# Side-chain replacements in a minibinder against a germin-like protein

## Starting design

The starting design was a 63-residue minibinder modelled against a germin-like protein from lamiids.

Target: MYGLNTLGVSLVRADFEPKGLIPLHTHPRATELITVLEGTIYAGFLLPAENIFKSRLFSKILKPGDVFVVPQGLVHFQYNVGRTNATILASFNSQNSGFVMIPNIIFASDPPILDDVLAKGFQLNKKVIQQLRKKFA

Starting binder: MLIIFILKVKDKDGNITYKPPILDSDDPNPDSEEYKEFMKNLKKYFDDNGYTLISMVKIKGLD

This is the structural model for those sequences.
């Protein structure tokens, strides 16, 4: 434990029940290398498109032995699309990659972002914004 | 060592949401007393709030 914390890499294991989802999130301080050990994982990350109002999704259905790279800071997800449990190993080029869940930082900030800001930004009415806040509270 | 759970739950009104409890443990073995107590408390929290667990992702460090 003590001697390993300076090597500049970290490794996590994620175990997904069928339909298990790691929602849209980022690792602000690391690139992530995903290796699938078991099951079938739909993974993807988002890049800007030429049209600034759009994005490009880079995604893949990963099977055991497949590898997928998520560049540092990009918004991404992993989803078990199979009928059985899935397992991934995720390697990071940092021992402090960070973990920022996108829906949570938007709708569950303290203090809250004004309703008008979220409503205008997402092009939704304030009642929908208030319902989203409750879901992520 | 942190263990992050991402739990897809249905509340008593039928709404779907995600709850990410975290266990910071020296022994993440499912047979450990710390892990068992954490899971017991989590179950109680779900029962008290009328939550139904639909699916789970468990994320744990290996270093």

All structures and outcomes described here were computed, not measured experimentally.

The binder's fourth strand and tail ran alongside a target strand, with M56, K58, K60 and L62 forming backbone hydrogen bonds to target E17, D15, R13 and L11, respectively. Binder I6, V57 and I59 gathered around target I22, while the second strand reached target K135 and A137.

## Round 1: S55A and K60Y

In the fourth strand, S55 grazed target residues 17–20, and K60 paired with the target R13 backbone. Following S55A and K60Y, the target was predicted to be bound better, and this variant became the working design.

A55 rested against target K19. Y60 kept the pairing, lay against target R13 and hydrogen-bonded to R13 and D15. These gains apparently outweighed lost contacts with target V12, K135 and A137.

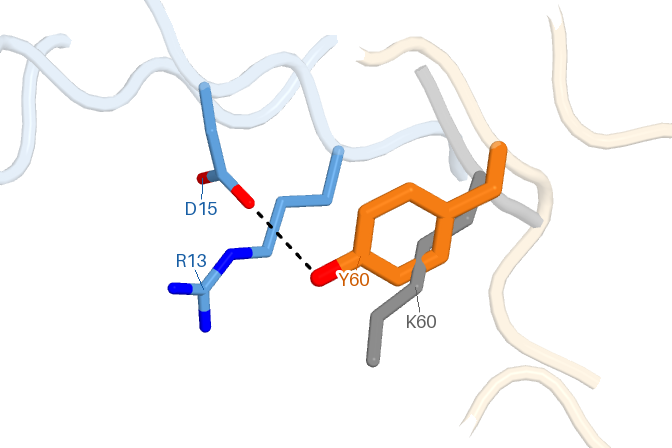
K60Y beside target R13 and D15, with the old side chain gray, the new one orange and target residues blue. The close-ups each come from a single predicted structure, whose polar contacts are dashed; the text follows the consensus of the predictions, so the two can differ.

## Round 2: K8Q and K58E

First-strand K8 brushed target K19, while K58 paired with and leaned on target D15. Checked in silico, K8Q with K58E looked like a downgrade and was dropped.

No reliable pose emerged. Repulsion between E58 and the acidic target D15 was one possible cause.

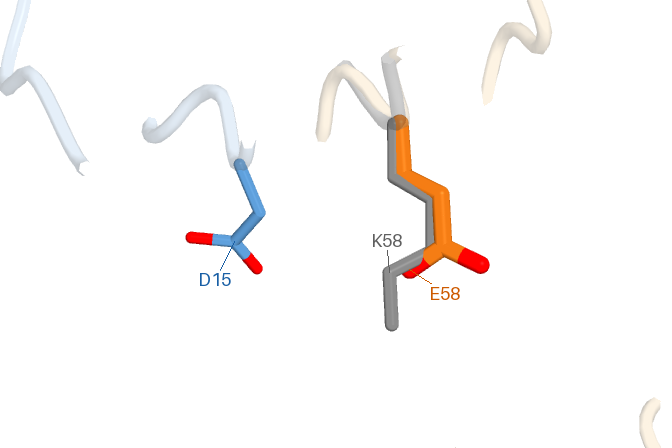
K58E beside target D15.

## Round 3: T17W and V57N

Second-strand T17 lightly touched target K135, and V57 nestled among target F16, G20, L21 and I22. By prediction, T17W and V57N left the binder binding far less tightly, and neither was kept.

The variant could not be placed with confidence. Polar asparagine probably suited valine's hydrophobic pocket poorly.

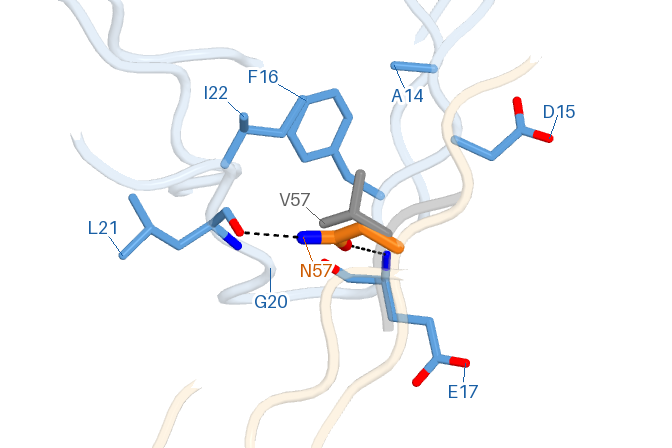
V57N among target F16, G20, L21 and I22.

## Round 4: K8Q, G61S and D63N

All three original residues made only glancing contacts: K8 with target K19, G61 with target L11 and V12, and terminal D63 with target M1 and L4. In the K8Q, G61S and D63N variant, predicted recognition of the target was better, and all three were carried forward.

Q8 and S61 stayed peripheral, but N63 hydrogen-bonded to the backbone of target V9 and L11 and contacted S10. Its amide, which can donate hydrogen bonds as aspartate cannot, may have secured the tail.

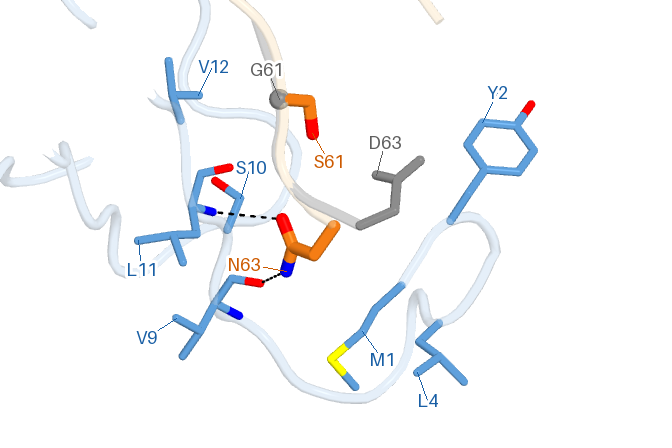
D63N and G61S near target V9, S10, L11 and V12.

## Round 5: I4L, I6A and N63Q

In the first strand, I4 had no lasting contact and I6 lay against target I22 and P23. N63 held target residues 9–11. Where I4L, I6A and N63Q were made, computed affinity slipped, so the working design stood.

None of the new residues engaged the target consistently. Alanine was probably too short to fill isoleucine's space, and glutamine too long to reproduce asparagine's bonds.

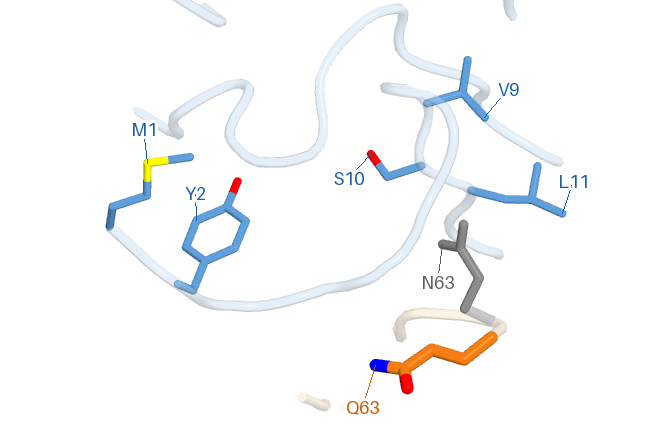
N63Q near target V9, S10 and L11.

## Round 6: P20Y, K58P and L62M

Loop residue P20 lacked a stable contact, K58 paired with target D15, and L62 rested on target L11 and R13. The variant with P20Y, K58P and L62M had far lower predicted affinity than the working design and was discarded.

Its pose was uncertain. Proline lacks a backbone amide hydrogen, so P58 may have broken the strand pairing.

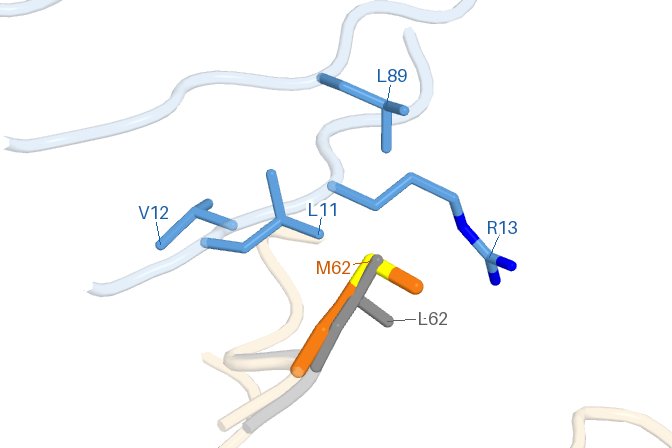
L62M near target L11, V12, R13 and L89.

## Round 7: T17Q and M56R

T17 skimmed target K135, while M56 lay against target E17 and bonded to it through the backbone. Following T17Q and M56R, the target was expected to be bound about as well as before, and neither was adopted.

Q17 remained marginal. R56 added a salt bridge to target E17 without evident benefit, perhaps because water competes for such charges.

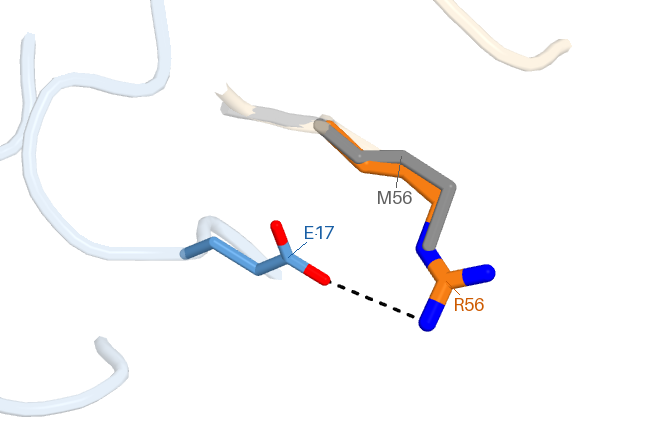
M56R beside target E17.

## Round 8: I6S and I54N

I6 covered target I22 and P23, whereas fourth-strand I54 had no persistent target contact. In silico, I6S with I54N looked like a large downgrade and was set aside.

No dependable pose was found. Losing two hydrophobic side chains may have weakened both the interface and the binder's fold.

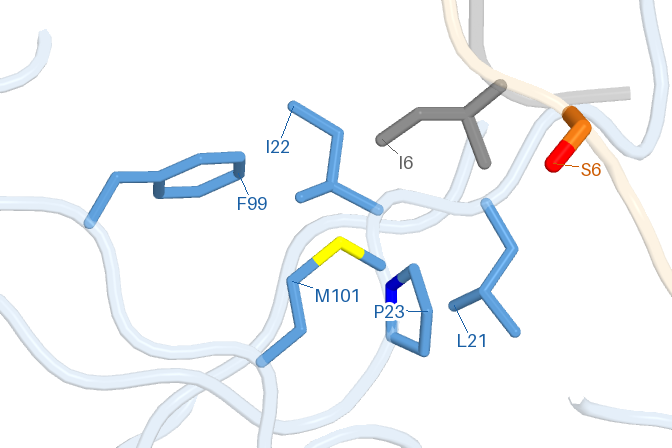
I6S laid onto the earlier design's pose, near target I22 and P23.

## Round 9: T17E and A55Q

T17 grazed target K135, and A55 sat against target K19. T17E and A55Q probably left the binder binding less tightly, according to the model, and were not retained.

Binder E17 made no steady contact. Q55 bonded to the target L21 backbone, but neighbouring M56 lost a hydrogen bond to target E17, suggesting that the longer side chain disturbed the strand.

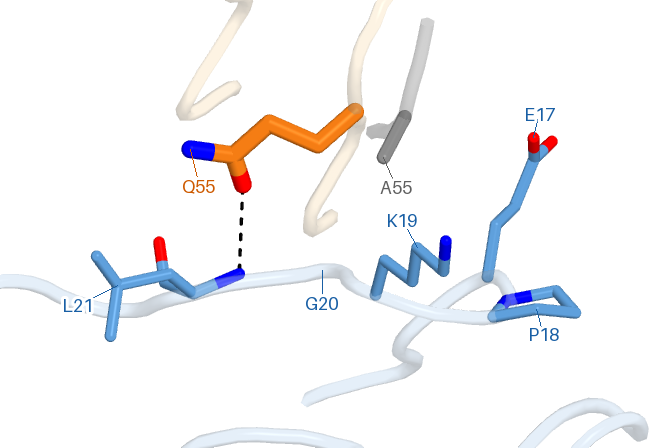
A55Q beside target E17, K19 and L21.

## Round 10: I6S, N15E and V57L

I6 and V57 both contacted target I22, while second-strand N15 brushed target K135. In the I6S, N15E and V57L variant, modelled recognition was far poorer, leaving the working design unchanged.

As with the earlier I6S variant, placement was unreliable. Serine probably gave up hydrophobic contact, and leucine may have fitted valine's pocket badly.

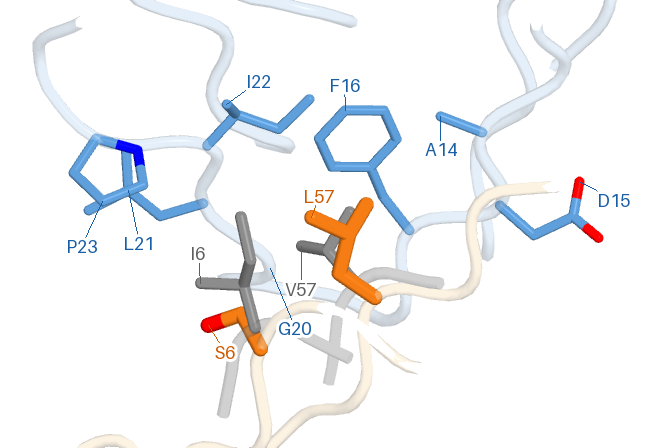
V57L and I6S near target F16, L21, I22 and P23.

## Round 11: I16E and M56R

Second-strand I16 just reached target K135, and M56 paired with target E17. Where I16E and M56R were made, predicted affinity climbed, and both entered the working design.

R56 again formed its salt bridge, and E16 stayed peripheral. Binder Y18 gained contacts with target P23 and M101 and a hydrogen bond to N104. Since the bridge brought no gain in round 7, a resettled second strand seemed the likelier explanation.

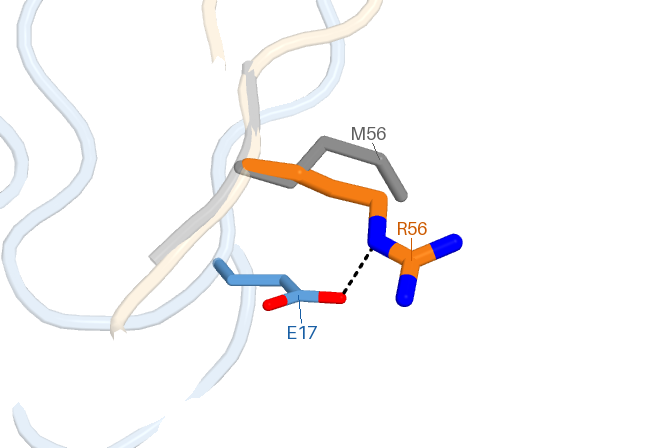
M56R beside target E17.

## Round 12: T17W and N63V

T17 lay at the edge of target K135, and N63 bonded to target V9 and L11. The T17W and N63V variant showed lower computed affinity and was dropped.

W17 made little contact. V63 paired with and touched target L11 but lost V9 and S10, plausibly for want of a side-chain amide.

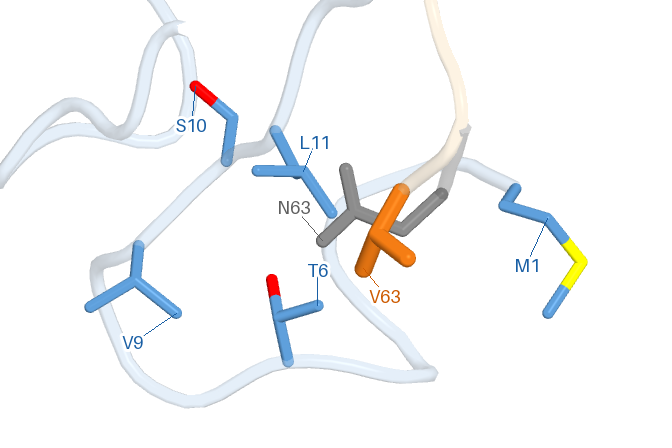
N63V near target V9, S10 and L11.

## Round 13: P20I and S25T

P20 now grazed target N104, while third-strand S25 had no regular contact. Following P20I and S25T, the target was predicted to be bound better, and both were kept.

I20 settled on target M101, binder E16 gained a backbone hydrogen bond to target K135 as binder K19 lost its bond there, and T25 remained uninvolved. Added hydrophobic contact was a likely contributor.

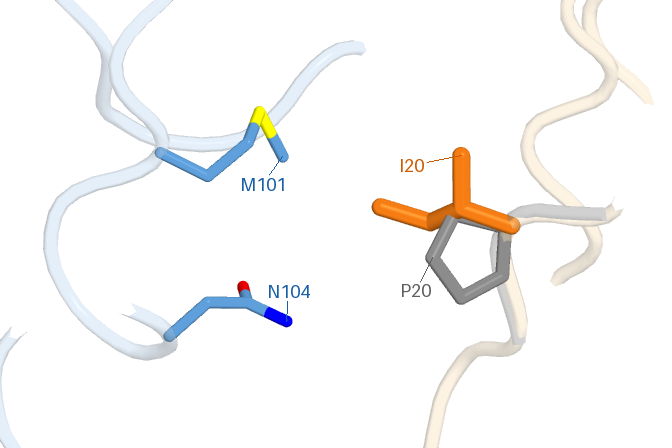
P20I near target M101 and N104.

## Round 14: T17S and R56E

T17 brushed target K135, and R56 bridged to target E17. Checked computationally, T17S with R56E looked neutral and was not adopted.

S17 rested against target K135. E56 kept its backbone bonds despite facing a like charge, suggesting that pairing mattered more than charge here.

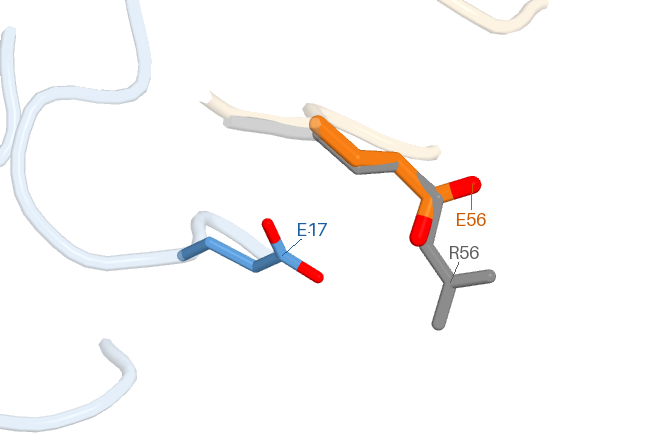
R56E beside target E17.

## Round 15: N15E, R56E and K58E

N15 skimmed target K135, while R56 and K58 paired with target E17 and D15. N15E, R56E and K58E were predicted to leave the binder binding less tightly, and were discarded.

E15 formed a salt bridge with target K135 and the pairing survived, but Y60 lost a hydrogen bond to target R13. With R56E tolerated earlier, E58 near target D15 was the likelier liability, echoing round 2.

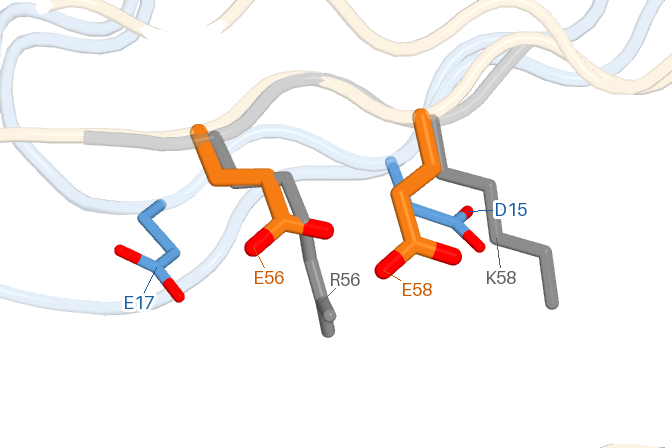
R56E and K58E beside target D15 and E17.

## Round 16: I6M and L62A

I6 contacted target I22 and P23, and L62 lay on target L11 and R13. In the I6M and L62A variant, predicted recognition was poorer, and neither was kept.

M6 traded target P23 for F99 and M101. A62 lost the pairing with target L11, and N63 released target V9 and S10, suggesting that leucine had anchored the tail.

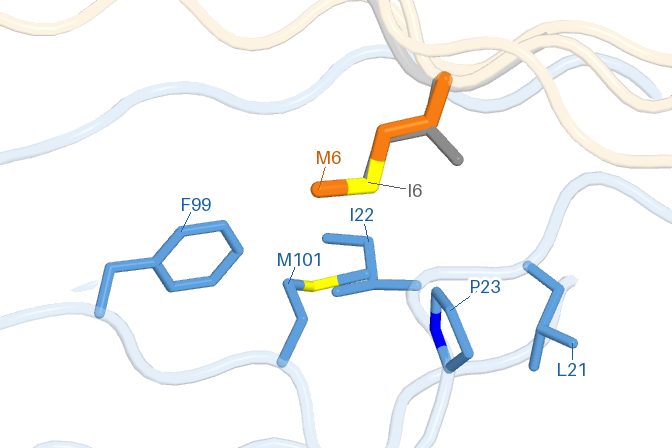
I6M near target I22, P23, F99 and M101.

## Final design and target preferences

The best design came from round 13 and carried K8Q, I16E, P20I, S25T, S55A, M56R, K60Y, G61S and D63N. It was predicted to bind far better than the starting design, through a confidently modelled interface.

Final binder: MLIIFILQVKDKDGNETYKIPILDTDDPNPDSEEYKEFMKNLKKYFDDNGYTLIARVKIYSLN

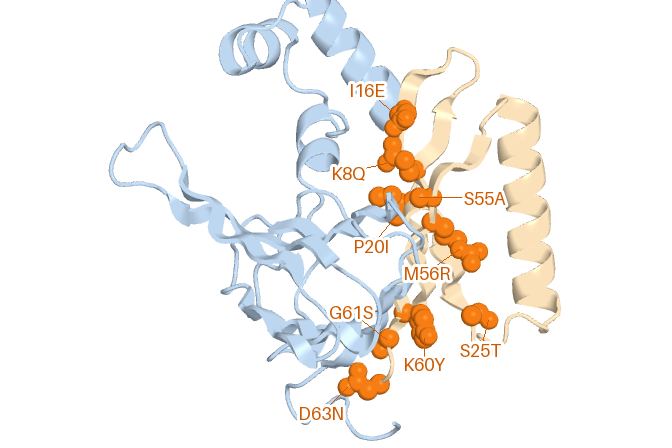
The final complex, with the target pale blue, the binder pale orange and side chains that differ from the start as orange spheres.

Because replacements came in groups, individual preferences remained inferences. The predictions favored an unbroken binder strand paired with target residues 11–17, with branched hydrophobic I6, V57 and I59 around target I22. They also favored small A55, aromatic Y60 against target R13, bulky L62 and the short amide of N63 at the tail, and Y18 and I20 against target M101. Binder position 56 tolerated either charge. Changes to avoid in the binder, by these predictions, were small or polar residues at 6, polar or larger ones at 57, glutamate or proline at 58, alanine at 62, and glutamine or valine at 63.